Shaping a minibinder against a DUF3168 domain-containing protein

The surface our binder covers has two main parts: an exposed strand edge, rich in aromatic side chains, and the target's C-terminal tail nearby. The target is a DUF3168 domain-containing protein, and the binder has 90 residues. Every structure and every verdict on binding here is computed, and none is measured.

Here is the target: MGKVNVSDVYACIHSTLRQDPEIFAMLGLAADVSPEDLATKIQKRKKPQDFVQHNLPLITFYKNPGARGENYLEYRFIVDFDIYTQDDVELAVNIADRICQIFDDHYFWMPKGSVLKGEYVTGAEDDIDLENTYKYFTQICFTIGIDEYKEVF

And here is the starting binder: SGYFIMNRKDLEIVLAILDDFKPELKAFFKKARKVRKIKGMSVEEKKQLLAKDYDELSGKIAKAYSAPENAEGLDIFLKYMAMRFTMALQ

Computed backbone of the complex, before any changes:
């Protein structure tokens, strides 16, 4: 039985965002963007403030470290998406709304056979100590649901 | 490629196909894993060895789920099956 780990979920999320035309339009990216330019706009990790201020708009995402109980259960975990814009509240909220539309109440059939369910948890404006920068975050919970299909393939 | 996004309706169709064809799928992929071990043969050559078996199984699934309401779920399943076929031979 294969296992679903954090890096596989990060790859699924990144690939999903990479393939969404609405996310790309809001990030100002062409469909044929280079991997180098894409990396300035969608990141599978936290980034320092100097990277953030030079690469707006930016989406970062990472596993939530503070979810007690859920962090030791291999069936469920929460991913934080941080959205940064150049004082553009509507753009940040629109990106967050699209992330929720993509992942909430949807099922992701992973290459190693597992099916994950995504569920919206919460979202809000967040503090940031950068001038002319607006931050909004959203959280999606991923539950590892169906795992038995590995034995079929 | 690499994963497939489904709403609830399409997931239910995928699960139904898996339940209906589990023995046939397991047998086919077990055979694919034996073919994978053949040294000096490309993935495309290995696919050709299994092409008749693959086409028969995929055709049987497509016929069983040919109703229009199944079309999206069936397409997702067949694409996933094709991906797993390639992976099984690598």

At the outset, the binder's F4 and M6 lie in a short strand that pairs, backbone to backbone, with the target's W109 and Y107. The binder's first helix runs past those aromatics to the target's Y149, V152 and F153, while its third helix covers the target's W109, P111 and F153. We compare each candidate with the running best, beginning with this design.

We start with S66G and T86D, in the binder's second and third helices, and predicted binding is improved. Neither position makes lasting contact with the target, before or after. Elsewhere, the binder's R8 gains a salt bridge to the target's D105, and its D19 now touches and hydrogen-bonds to the target's Y149. The effect may be indirect, and we cannot assign it to either change. Both carry forward into the running best.

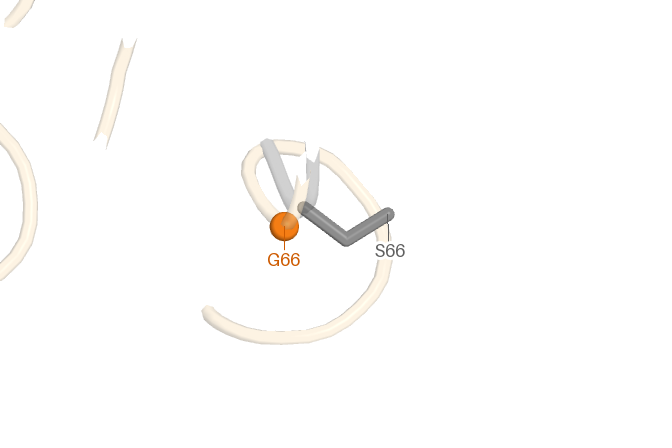
S66G, with the old side chain gray and the new one orange; target residues, blue in these close-ups, are too distant to appear here. Dashes in these pictures mark polar contacts in a single prediction; the text goes by what most predictions agree on, which may be fewer bonds.

Next come Y80H and M81Y, neighbors in the third helix. This is a far poorer predicted binder. The binder's Y80 rests against the target's W109, M110 and F153 and hydrogen-bonds to the backbone of M110 and G113. Histidine keeps W109 and F153 but loses the rest, while position 81 only grazes F153 with either side chain. The shorter ring probably cannot reach the backbone, though M81Y may share the blame.

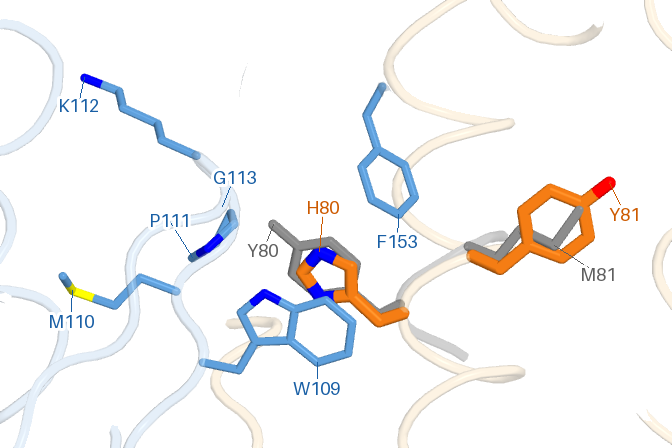
Y80H and M81Y beside the target's W109, M110, G113 and F153.

With L18A alone, in the first helix, predicted affinity decreases sharply. Leucine here touches the target's W109, Y149 and F153, whereas alanine reaches only Y149. The binder's R8 also loses its salt bridge. A methyl group presumably leaves a gap where leucine joins the strand and tail into one hydrophobic patch.

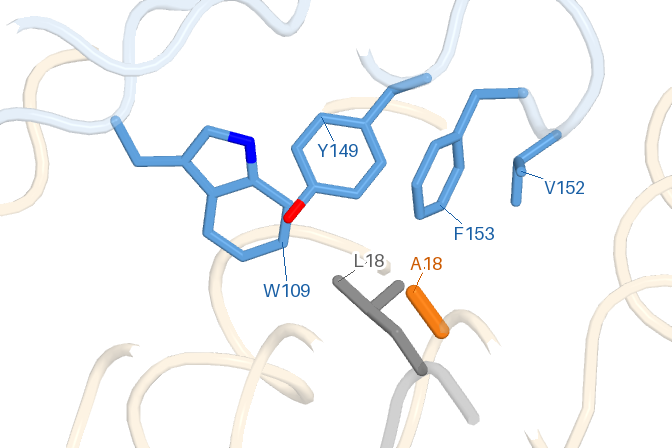
L18A among the target's W109, Y149, V152 and F153.

The candidate with V14L and R84I comes out far behind in the prediction. In the running best, the binder's V14 sits against the target's W109, and its R84 lies along F153 and hydrogen-bonds to the backbone of P111. The changed binder cannot be placed reliably, so we have no new contacts to read. Crowding by the larger leucine is one possibility, but the two changes cannot be separated.

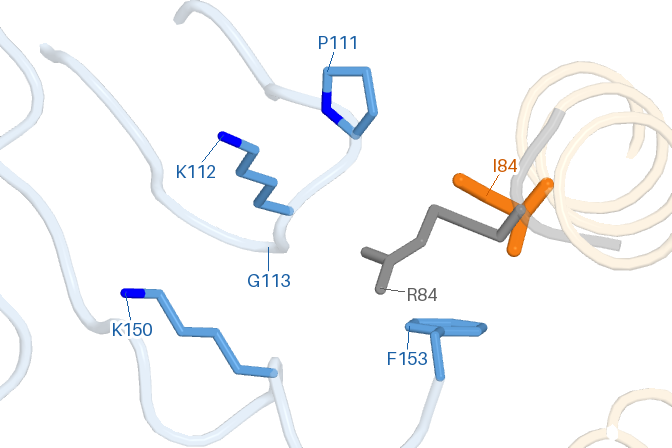
R84I near the target's P111, K112, G113 and F153.

Now take L15Y and F77Y, in the first and third helices. Predicted binding is greatly reduced. Position 15 keeps the target's Y149 but loses I146, and position 77 keeps W109 but loses F153. The binder's R8 salt bridge and Y80's bond to the target's G113 also go. Each change brings a hydroxyl, and some bulk, to a greasy surface that may have no room for it.

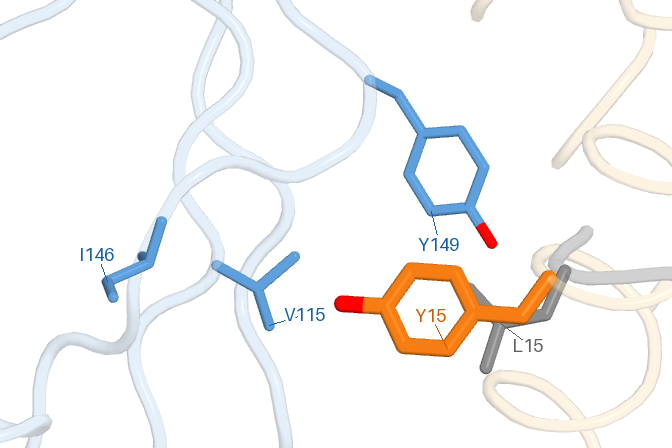
L15Y beside the target's V115, I146 and Y149.

S1L together with Y80W gives a much poorer predicted binder. The N-terminal serine has no persistent partner, while the binder's Y80 is tucked against the target's W109, M110 and F153. No trustworthy arrangement emerges for the new complex. Tryptophan is bulkier and lacks tyrosine's hydroxyl, which makes it the likelier cause, though that remains an inference.

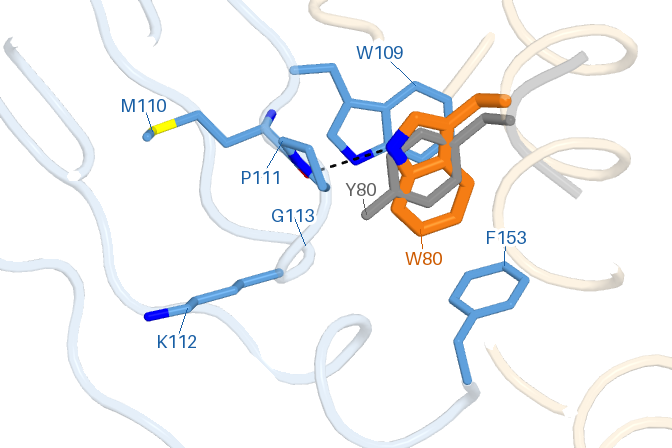
Y80W with the target's W109, M110, G113 and F153.

When we combine S1W and M83V, predicted affinity decreases. The new tryptophan reaches the target's P111, but in the third helix valine gives up the contact that methionine makes with that same proline. The binder's L11 and L15 also lose the target's I146. A contact from a presumably mobile chain end may be a poor substitute for one held by a helix.

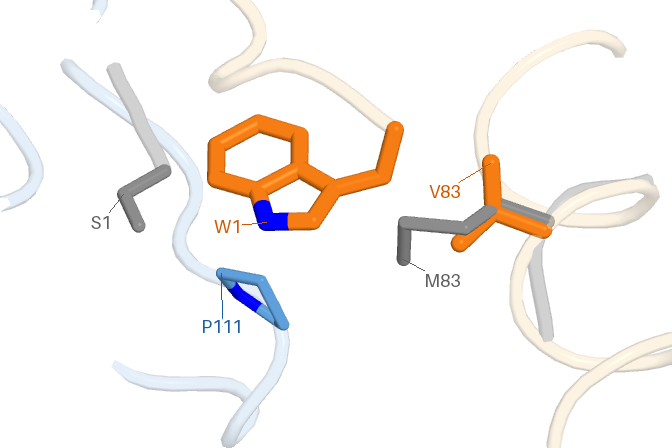
S1W and M83V around the target's P111, with the old binder superimposed on the new pose.

Y80I and R84I, a turn apart in the third helix, come out behind in the prediction. Isoleucine at 80 keeps only the target's W109, and isoleucine at 84 keeps only F153. The hydrogen bonds from these positions to the target's backbone disappear, as expected of pure hydrocarbon side chains, and the binder's F77 loses W109. Small gains elsewhere apparently do not compensate.

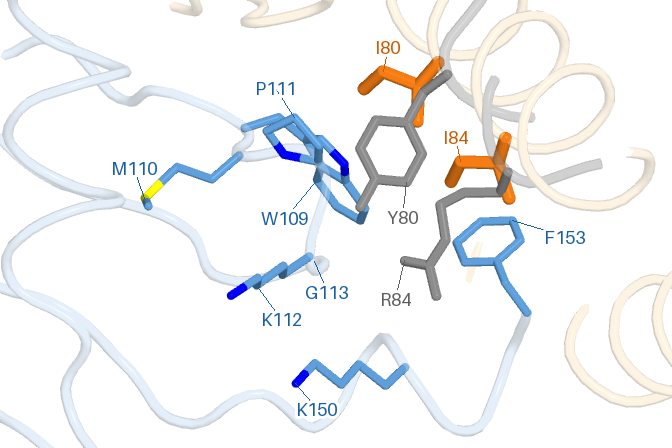
Y80I and R84I facing the target's W109, M110, P111, G113 and F153.

For M6Y with K22F, predicted binding is severely reduced. The binder's M6 pairs with the target's Y107 and lays its flexible side chain against Y107 and W109; its K22, in the first helix, touches V152. With both made aromatic, the model finds no dependable placement. A rigid ring may fit badly at either site, but we have no contacts to say which.

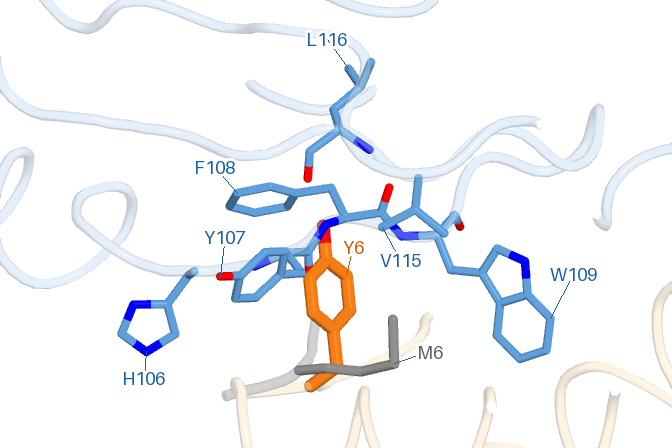
M6Y near the target's Y107, F108 and W109, with the candidate overlaid on the earlier design's pose.

I5R and L11F, in the strand and first helix, make a better predicted binder. Isoleucine at 5 touches the target's T16, H106 and F108. Arginine trades T16 for I102 and adds hydrogen bonds to H106 and the backbone of Q101 and I102. That suits a side chain with a greasy stem and a tip that donates hydrogen bonds. Phenylalanine at 11 keeps the target's Y107 and exchanges I146 for V115. Either change could contribute, and both join the running best.

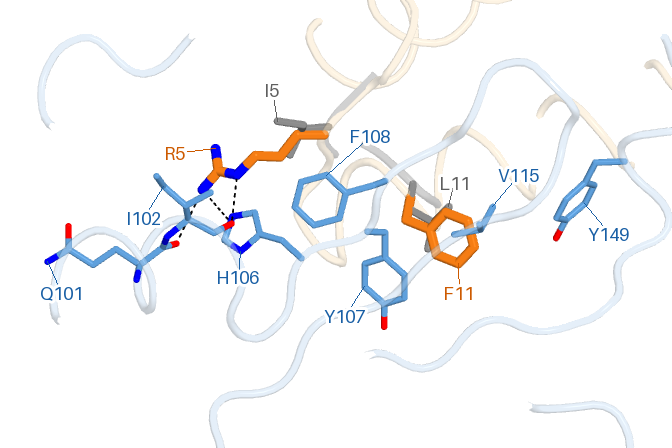
I5R and L11F with the target's Q101, I102, H106, Y107, F108 and V115.

With R84M by itself, predicted binding is essentially unchanged. Methionine still lies against the target's F153 but cannot make arginine's hydrogen bond to the P111 backbone. That bond therefore looks dispensable, at least when a long side chain still covers F153. The running best keeps its arginine.

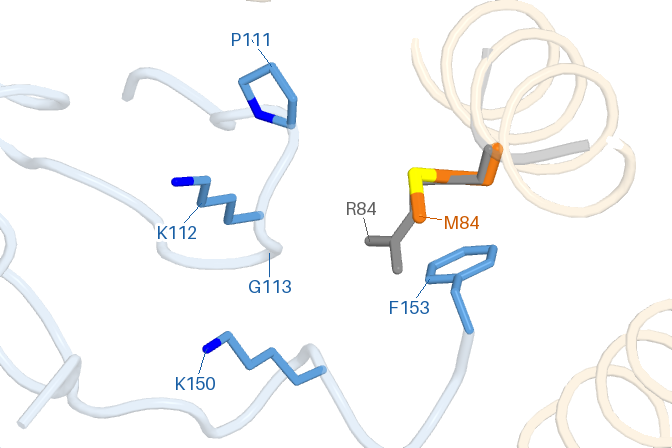
R84M near the target's P111 and F153.

Pairing F4Y with R84M comes out about level in the prediction. Position 84 behaves as before, and position 4 keeps its backbone pairing with the target's W109. Since R84M alone is neutral, the added hydroxyl seems to be tolerated without helping. Neither change is kept.

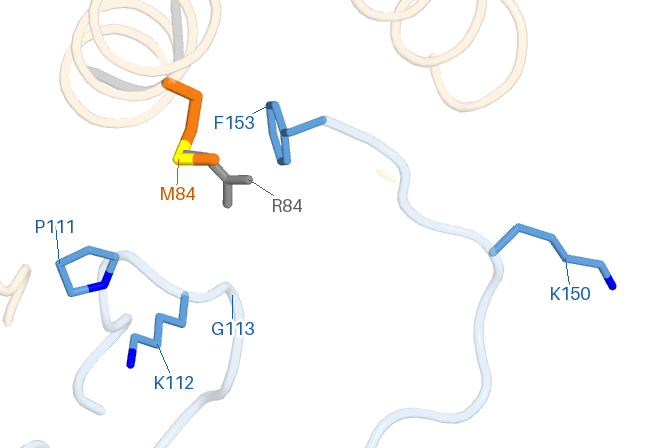
R84M, in the candidate that also has F4Y, beside the target's P111 and F153.

On to R5T and R84E, where predicted affinity decreases steeply. Threonine at 5 touches only the target's F108, losing all of arginine's hydrogen bonds. Glutamate at 84 stays against F153 and bonds to the backbone of K112 instead of P111. The binder's D19 also ends up near the target's E148, a like charge. Lost reach at position 5 is a plausible cause, although the new negative charge at 84 could matter too.

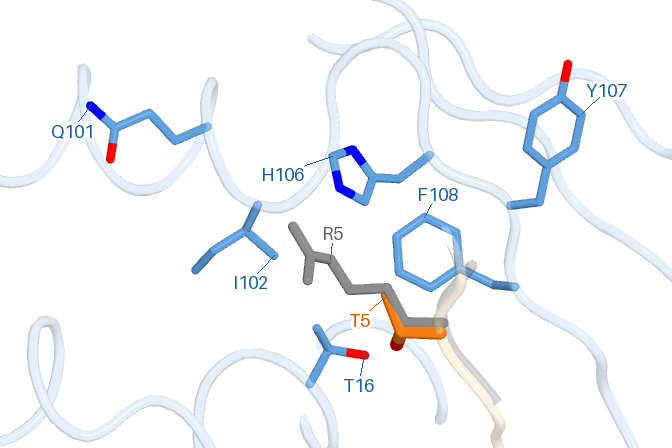
R5T beside the target's Q101, I102, H106 and F108.

The candidate carrying M6F and L18I is a far poorer predicted binder. Yet position 6 still meets the target's Y107 and W109, position 18 still meets W109, Y149 and F153, and F153 even gains partners. The contacts do not explain this result. Side-chain shape may matter here in ways that a tally of neighbors misses.

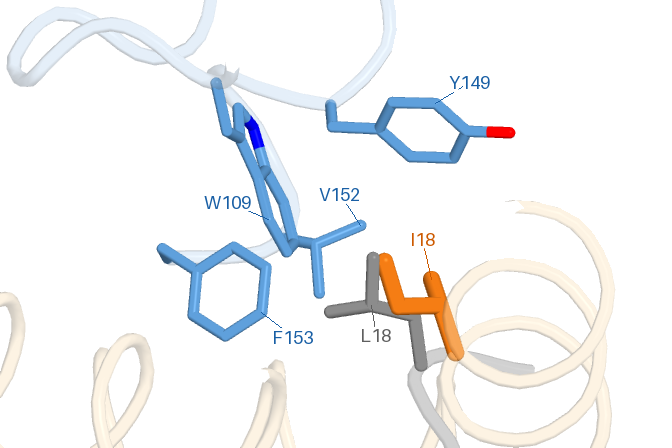
L18I among the target's W109, Y149, V152 and F153.

L25I, a single change in the first helix, comes out ahead in the prediction. Leucine touches the target's V152, and isoleucine touches both V152 and F153. The binder's M81 now meets F153 as well, and its Y80 swaps a hydrogen bond to W109 for contact with M110. Moving the side chain's branch point seems to close the binder more snugly around the tail. This becomes the running best.

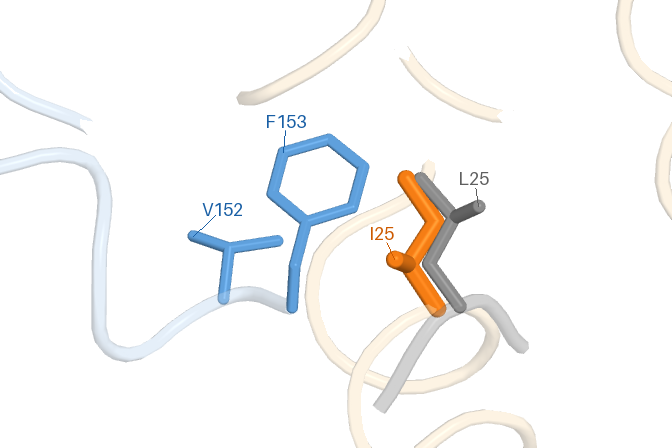
L25I against the target's V152 and F153.

With F4A, in the binder's strand, predicted binding is greatly reduced. The backbone pairing with the target's W109 survives, so the contacts offer no explanation. Because tyrosine is tolerated here and alanine is not, we might infer that an aromatic ring helps hold the binder's own strand in place.

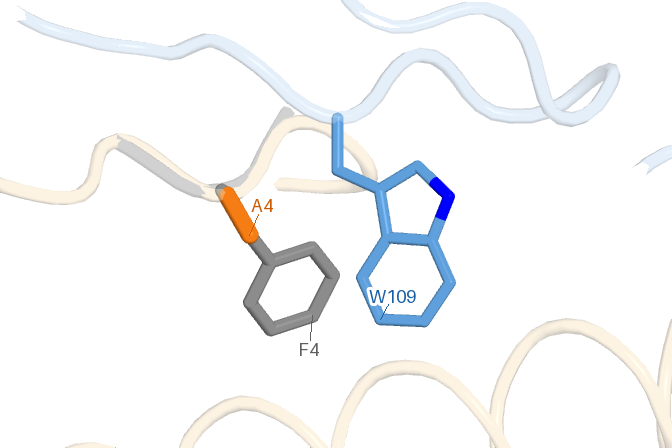
F4A next to the target's W109.

R5K with F29D lands far behind in the prediction. Lysine keeps much of arginine's footing, including the bond to the target's I102 backbone, but loses the bonds to Q101 and H106. In the first helix, aspartate replaces a ring against the target's F153, and the binder's L18 loses F153 while its K22 and K26 lose V152. A charge beside that hydrophobic tail probably loosens the grip, though the lysine may cost something too.

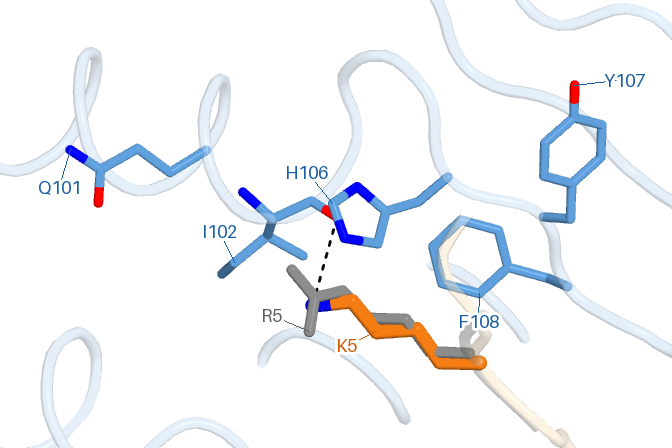
R5K with the target's Q101, I102, H106 and F108.

The best design overall carries S66G, T86D, I5R, L11F and L25I. It is a far better predicted binder than the start, and its interface is modelled with confidence.

Its sequence is: SGYFRMNRKDFEIVLAILDDFKPEIKAFFKKARKVRKIKGMSVEEKKQLLAKDYDELSGKIAKAYGAPENAEGLDIFLKYMAMRFDMALQ

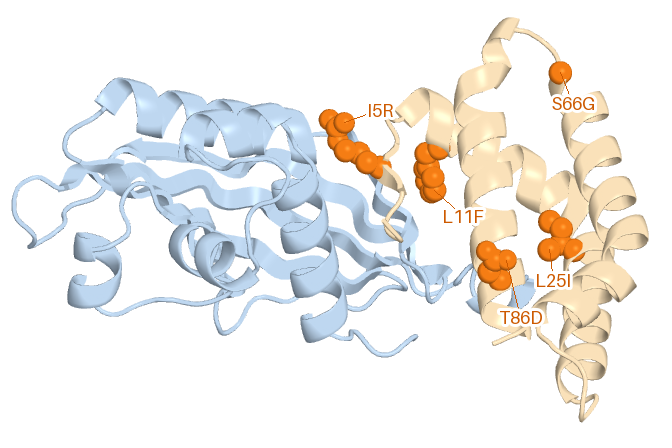
The final complex, with the target pale blue, the binder pale orange and the side chains that differ from the start as orange spheres.

So what does this target want? Along its Y107 to W109 edge, the predictions favor a paired binder strand with an aromatic at 4, methionine at 6, and arginine at 5 reaching the target's Q101, I102 and H106. The favored design also sets its F11 against the target's Y107 and V115, and its R8 opposite D105.

Around the target's W109 and tail, the predictions favor closely fitted hydrophobic side chains on the binder: V14, L15, L18, I25, F29 and F77. They favor tyrosine at 80, which offers both a ring and hydrogen bonds to the target's backbone, and methionine at 83 against the target's P111. Position 84 accepts arginine or methionine.

The clearest things to avoid are cutting positions 4 or 18 back to alanine. From paired changes, and so less certainly, the predictions also argue against replacing the binder's Y80, shortening its R5, putting a ring at 6, or bringing an acid up against the target's F153.